The target is a Cu-Zn superoxide dismutase from Pseudomonadota, an enzyme that converts superoxide into oxygen and hydrogen peroxide. The site addressed by this 64-residue minibinder consists mostly of loops.

Target sequence: MSRSVFAAALTVALFSATPSFAEDAAQPVMAKATLINTDGEEAGMATLTQGPSGVLIHVKVEGLTPGKHGLHLHAHGVCEPHEGFKTAKGHVGKVPGGHGLLNPEGPEPGDIPNIFVGADGVGEMEAFTSLVSLVEGPNNLLDDDGSTFIIHENADDHLTQPIGGAGARVACGVIEAD

Starting binder: QYYGGRPLSDENIKEIADQAIDEEDFYRIVKKLAKDEEDFRRYLRRYFLKYFPGGEELLKRYLQ

Predicted structure:
């Protein structure tokens, strides 16, 4: 009775004791946004990765005019092209007079470097910001109101109020947990 | 560009109105950029109803 039970219990115990730590340590918190233009057509993709000290952002776009385009994080997770993306509201962490990466009274947490678009209408950039997060805390991009990426028609000069002279919103993407 | 001590032009005010989320946002930006209280009140009296028609009651509140 005891010897046959001993062999079966030993086999089951060996399989259930195997640790799985590699799966638990594998992935940082990530988010993504599919960008749409003012016609509602796909215009690019953004990915966001939570690092220990901030968020790493990668953006790729297509079908935009050549040159620099302002790129900002907006505080409302809605992209409605028929309203010119105005329902995405203002910048994350908006402060009157606080716009700009070069502004002594700024930056706003949603301020990001420009994206450069080549002659083929394609642009790609990588940037880091310590002013927002994908986790609990101030300026959480995945809060109940959500957040968006907004691309503007013109360059952001990083100083002029309220948006660096960047002009109309030409692409928008809702930031979603991945 | 810092606007401290410089008058806001018609073009500056138009850009602020175009980019503001709403009337309160416009109010707060103009208040921050105006040199002093006299200029701030002058900008609101001249421009607020131009860009936010129907906002007369809100304008009265802001000018108190």
């Amino acid at each position: 009775m005891s010897r046959s039970v001993f062999a079966a219990a030993l086999t089951v115990a060996l399989f259930s004791a195997t640790p799985s730590f590699a799966e638990d340590a594998a992935q940082p918190v990530m988010a993504k946004a599919t960008l749409i233009n003012t016609d509602g057509e796909e215009a690019g993709m953004a990915t966001l990765t939570q690092g220990p000290s901030g968020v790493l952002i990668h953006v790729k776009v297509e079908g935009l005019t050549p040159g620099k385009h302002g790129l900002h994080l907006h505080a409302h997770g809605v992209c409605e092209p028929h309203e010119g993306f105005k329902t995405a509201k203002g910048h994350v962490g908006k402060v009157p007079g606080g716009h700009g990466l070069l502004n002594p009274e700024g930056p706003e947490p949603g301020d990001i470097p420009n994206i450069f678009v080549g002659a083929d209408g394609v642009g790609e950039m990588e940037a880091f910001t310590s002013l927002v997060s994908l986790v609990e805390g101030p300026n959480n991009l995945l809060d109940d109101d959500g957040s968006t990426f907004i691309i503007h028609e013109n360059a952001d000069d990083h100083l002029t109020q309220p948006i660096g002279g960047a002009g109309a919103r030409v692409a928008c993407g809702v930031i979603e947990a991945d | 560009q810092y606007y401290g001590g410089r008058p806001l032009s018609d073009e500056n005010i138009k850009e602020i109105a175009d980019q503001a989320i709403d009337e309160e946002d416009f109010y707060r930006i103009v208040k921050k950029l105006a040199k002093d209280e006299e200029d701030f009140r002058r900008y609101l009296r001249r421009y607020f109803l131009k860009y936010f028609p129907g906002g007369e009651e809100l304008l009265k509140r802001y000018l108190q």

All structures and binding changes described here came from computational prediction, and none was measured.

## Trial 1: E11Q and I29Y

In the starting binder, Glu11 in helix 1 had no steady contact, and Ile29 in helix 2 rested on target Pro96. The double variant was predicted to perform far better and became the current lead. Gln11 only grazed target Gly167, whereas Tyr29 spread across target Lys94, Val95, Pro96 and Pro162 and hydrogen-bonded to the Val95 backbone. Binder Glu15 and Ile16 also settled against Pro162, while Ile21 lost its packing. The aromatic ring plausibly helped by bridging two target loops, although neither change was tested alone.

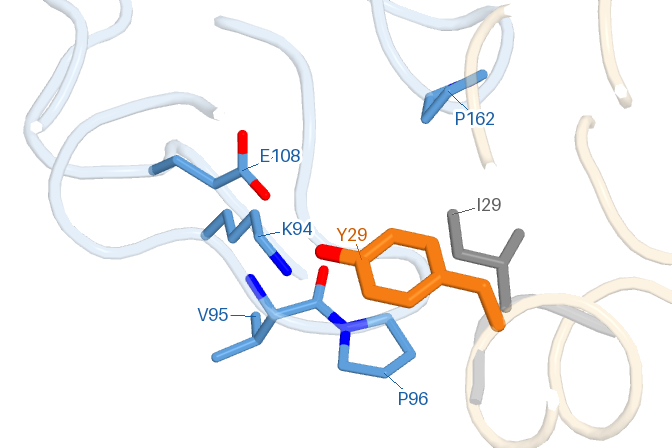
I29Y, with the old side chain gray, the new one orange, and target residues including Lys94, Val95, Pro96 and Pro162 blue. Dashes in these pictures mark polar contacts in a single prediction; some don't hold up in repeat predictions, and the text doesn't count them.

## Trial 2: Q19D

Binder Gln19, in helix 1, lay against target Gly90 and Lys94. The Q19D variant's predicted affinity decreased sharply, and the change was dropped. Asp19 made hydrogen bonds to the target backbone at Gly90 and His91 and a salt bridge with Lys94, but binder Tyr29 lost its hold on Val95. The new bonds may not have repaid that loss and the cost of stripping water from a charged group.

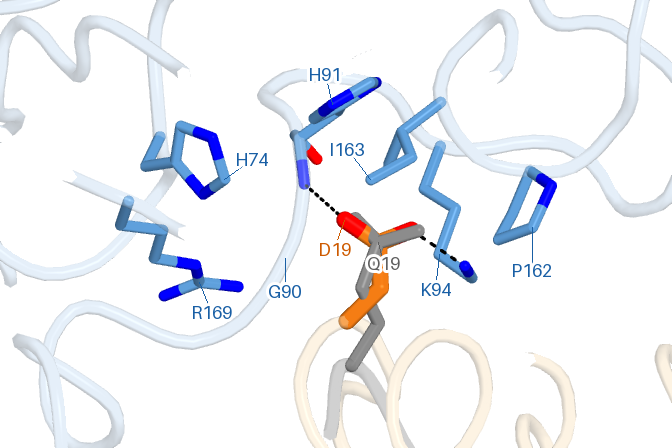
Q19D beside target Gly90, His91 and Lys94.

## Trial 3: Y2I

Tyr2, in the binder's opening loop, leaned on target Leu159. Engineered into the current lead, Y2I roughly preserved modelled binding and was not kept. Ile2 touched the same leucine, suggesting that this hydrophobic contact did not need a ring.

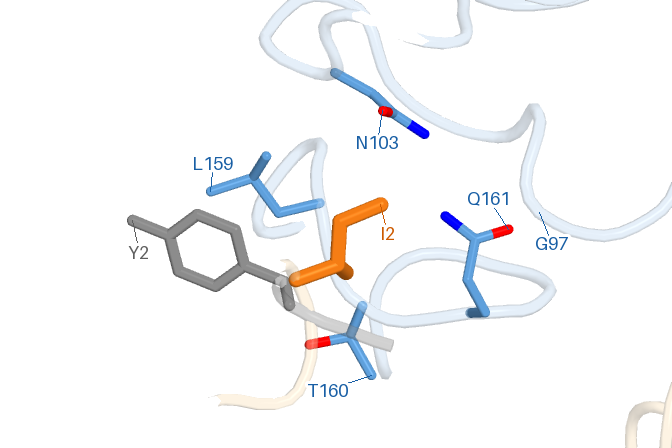
Y2I near target Leu159, Thr160 and Gln161.

## Trial 4: K32E

Binder Lys32, in helix 2, covered target Pro96 and Gly97 and formed a salt bridge with Glu105. Per the model, K32E probably lowered affinity, so Lys32 stayed. Glu32 retained only the Pro96 contact, and binder Tyr29 lost its hydrogen bond to Val95. Reversing the charge likely turned attraction to Glu105 into repulsion.

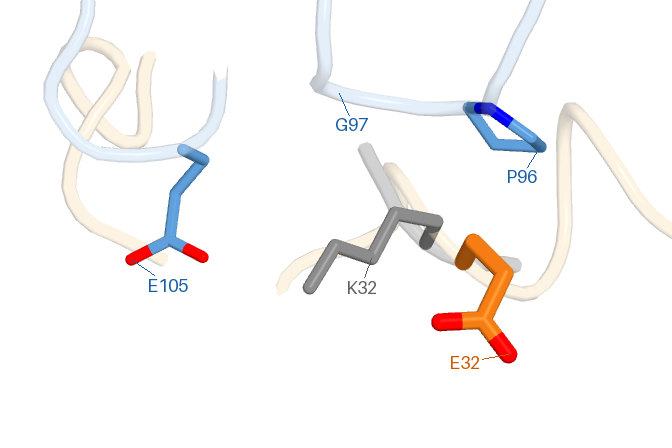
K32E with target Pro96, Gly97 and Glu105.

## Trial 5: E15Q

Binder Glu15, in helix 1, sat against target Pro162 and Ile163. Adding E15Q was expected to make binding much weaker, and the change was discarded. The variant could not be placed reliably on the target, so contacts offered no explanation. Since glutamine is nearly the same shape as glutamate, the negative charge may have mattered.

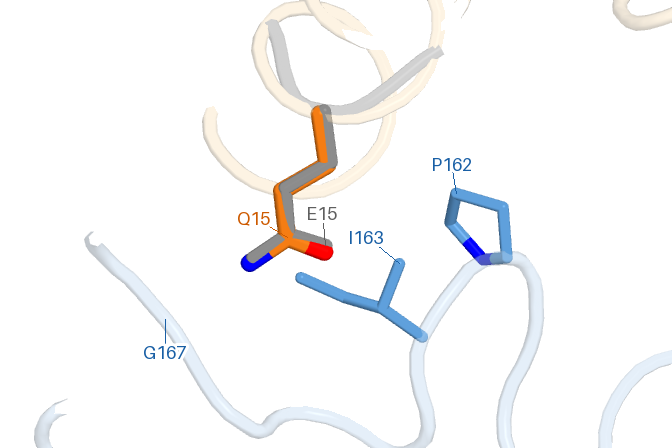
E15Q with target Pro162, Ile163 and Gly167.

## Trial 6: I21D and K32T

Ile21, in the loop between the binder's first two helices, only brushed target Lys94, while binder Lys32 engaged Pro96, Gly97 and Glu105. The variant was predicted to perform better than the current lead, and both changes were carried forward. Asp21 formed a salt bridge with Lys94, and Thr32 kept only the Pro96 contact. Elsewhere, the backbone of binder Asp18 bonded to target Arg169 and Gln19 reached His91, though Tyr29 let go of Val95. The new charge pair may have offset the lost one, but the two changes could not be credited separately.

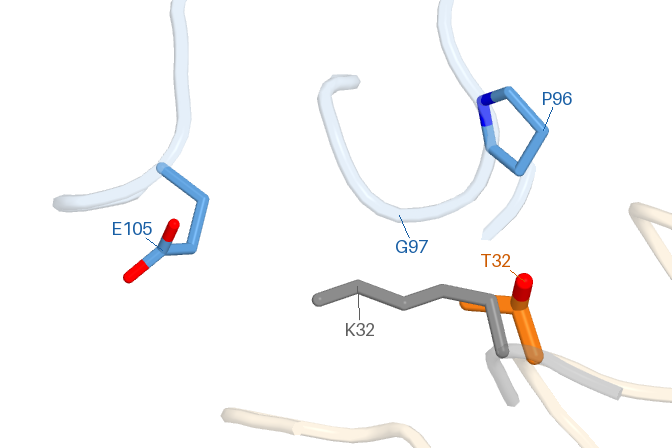
K32T beside target Pro96, Gly97 and Glu105.

## Trial 7: Y3L and Y29V

Tyr3, in the binder's opening loop, skimmed target Leu159 and Thr160, while Tyr29 spanned target Pro96 and Pro162. The variant's computed affinity decreased, and neither change was retained. Leu3 nestled against Leu159, but Val29 reached only Pro96, and binder Gln19 also lost Pro162. Valine was probably too short to join the prolines, though Y3L may have contributed.

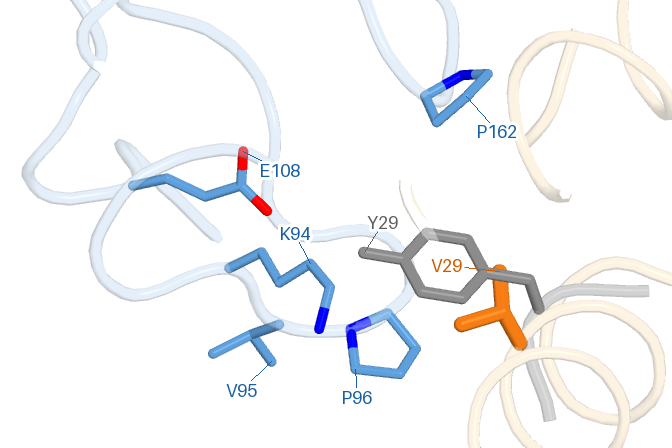
Y29V with target Lys94, Pro96 and Pro162.

## Trial 8: I16V and Y29E

Binder Ile16, in helix 1, shared target Pro162 with Tyr29, which also touched Pro96. Introduced together, the changes greatly loosened predicted binding and were dropped. Neither new residue held a steady contact. The binder shifted, losing further contacts with target Leu159, Pro162 and Arg169. Trimming one hydrophobic side chain and placing a charge by the prolines likely undermined the central packing.

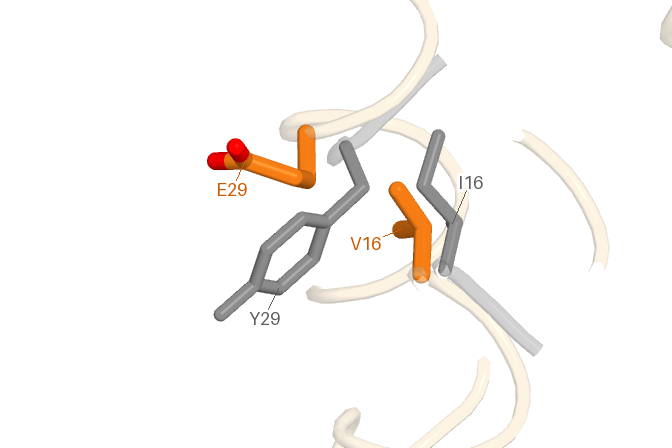
Y29E and I16V, with the old binder laid onto the new pose.

## Trial 9: L33I

Binder Leu33, in helix 2, rested on target Gln161. According to the model, L33I probably reduced affinity, so leucine remained. Ile33 met Pro96 instead, and binder Tyr2, Asp18 and Gln19 lost their respective contacts with Leu159, Arg169 and Pro162. Branching closer to the backbone may have altered how the helix sat.

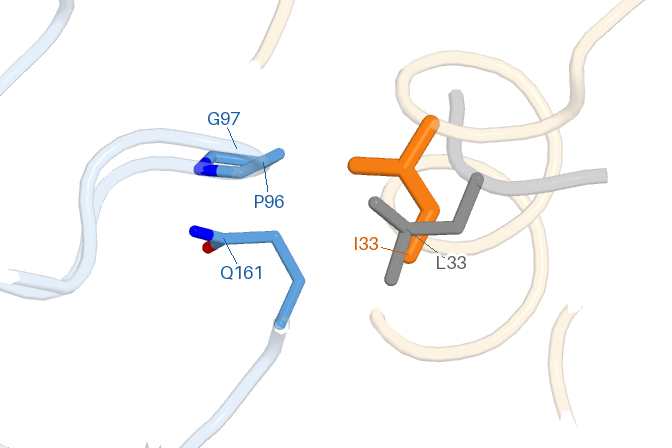
L33I near target Pro96, Gly97 and Gln161.

## Trial 10: Q19N and D25W

Binder Gln19 now fitted among target Gly90, His91, Pro162 and Ile163, hydrogen-bonding to the His91 backbone. Asp25, in helix 2, formed a salt bridge with target Lys94. Adding both changes was expected to make binding far weaker, and the current lead stood. No dependable binding arrangement emerged, so this trial could not show whether the shorter amide or the bulky tryptophan was responsible.

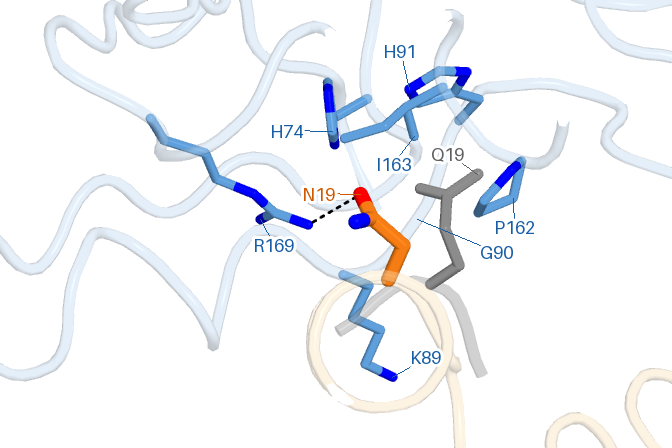
Q19N with target Gly90, His91, Pro162 and Ile163.

## Trial 11: Y3N and E38A

Binder Tyr3 lightly touched target Leu159 and Thr160, and Glu38 in helix 3 had no steady contact. The variant was predicted to perform on par with the current lead and was not adopted. Asn3 hydrogen-bonded to the backbone of target Gln161, Ala38 remained unengaged, and binder Tyr2 slipped off Leu159. The gain and loss may have cancelled.

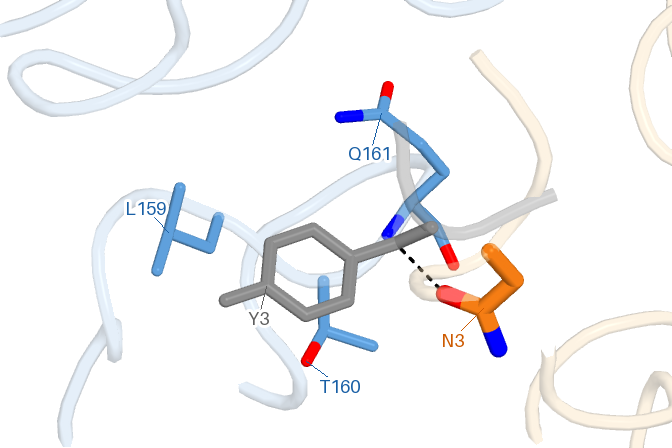
Y3N beside target Leu159, Thr160 and Gln161.

## Trial 12: N12Q

Binder Asn12, in helix 1, just reached target Gln161 and Pro162. The N12Q variant's predicted affinity increased, making it the current lead. Gln12 formed a hydrogen bond to the Gln161 backbone. The extra methylene probably brought the amide within bonding distance.

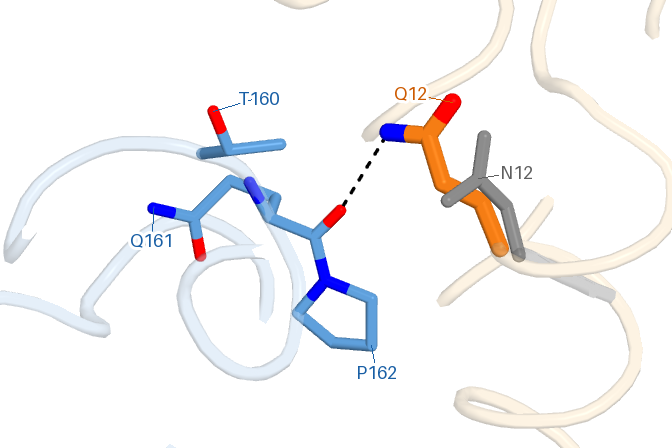
N12Q with target Thr160, Gln161 and Pro162.

## Trial 13: D25W

Binder Asp25 still paired with target Lys94. Engineered into the current lead alone, D25W left modelled binding about the same, and aspartate was kept. Trp25 lay across Lys94 and Pro96, apparently trading the salt bridge for packing of similar value. This pointed to Q19N as the likelier cause of the loss in trial 10, although the two backgrounds differed at position 12.

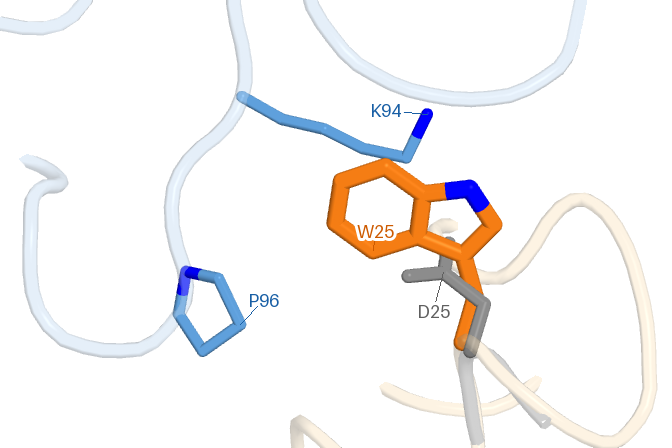
D25W beside target Lys94 and Pro96.

## Trial 14: Q12H and Y29L

Binder Gln12 bonded to the backbone of target Gln161, and Tyr29 covered target Lys94, Pro96 and Pro162. Per the model, the pair probably lowered affinity a great deal, and it was discarded. His12 made only glancing contact with Gln161 and Pro162, Leu29 missed Pro162, and binder Gln19 exchanged its His91 hydrogen bond for a backbone bond with Gly90. Losing either the Gln161 bond or the proline bridge could have contributed.

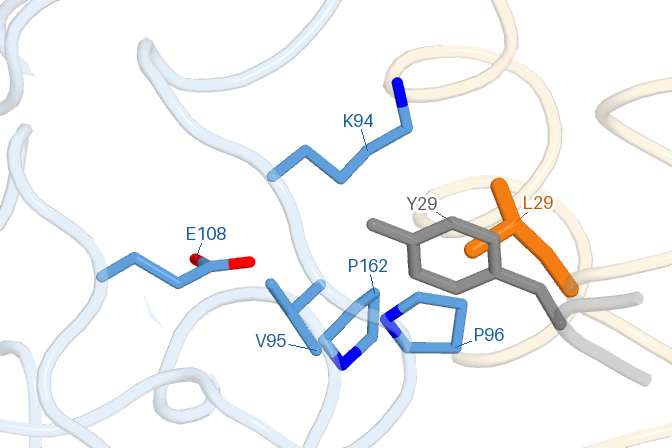
Y29L with target Lys94, Val95, Pro96 and Pro162.

## Trial 15: E15P

Binder Glu15 pressed against target Pro162 and Ile163 and now hydrogen-bonded to the Gly167 backbone. Adding E15P was expected to make binding weaker, so glutamate stayed. Pro15 kept the packing but lacked the hydrogen bond, and binder Tyr3 came away from target Gln161. The missing carboxylate was a likely cause, and proline may also have strained helix 1.

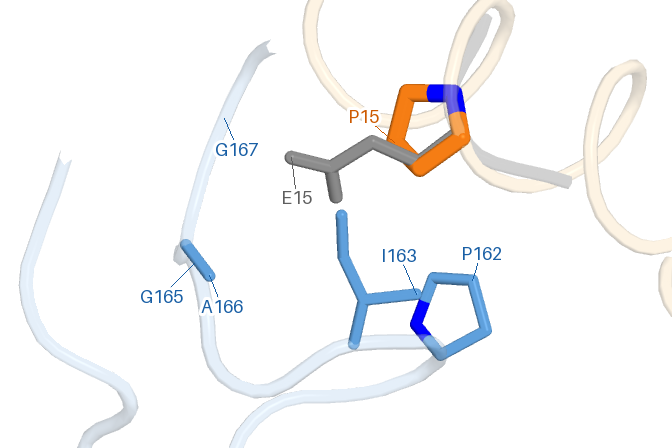
E15P near target Pro162, Ile163 and Gly167.

## The final design

The best design came from trial 12 and carried E11Q, N12Q, I21D, I29Y and K32T. It was predicted to bind far better than the starting binder, with a confidently modelled interface.

Final sequence: QYYGGRPLSDQQIKEIADQADDEEDFYRYVKTLAKDEEDFRRYLRRYFLKYFPGGEELLKRYLQ

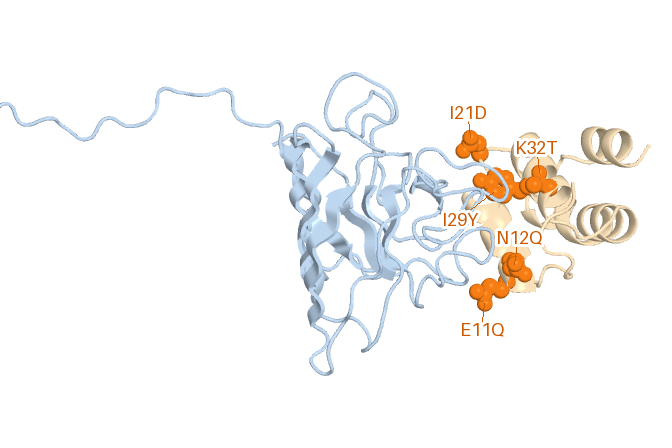
The final complex, with the target pale blue, the binder pale orange and the side chains that differ from the start as orange spheres.

## What this target wants

The predictions favored a binder that joined the target loops carrying Pro96 and Pro162. Tyrosine at binder position 29 reached both prolines, supported by Ile16 on Pro162 and by Arg28 and Thr32 on Pro96. Along helix 1, they favored long polar side chains that could reach the target backbone: Gln12 to Gln161, Glu15 to Gly167 and Gln19 to His91. Binder Asp21 and Asp25 complemented target Lys94, although tryptophan served about as well at 25. Binder positions 2 and 3 appeared more tolerant.

The predictions argued against shortening binder Gln19, replacing Glu15 with glutamine or proline, putting glutamate at 32 near target Glu105, or swapping Leu33 for isoleucine. Every variant that gave up Tyr29 for a smaller side chain was also predicted to bind more weakly, though each carried a second change.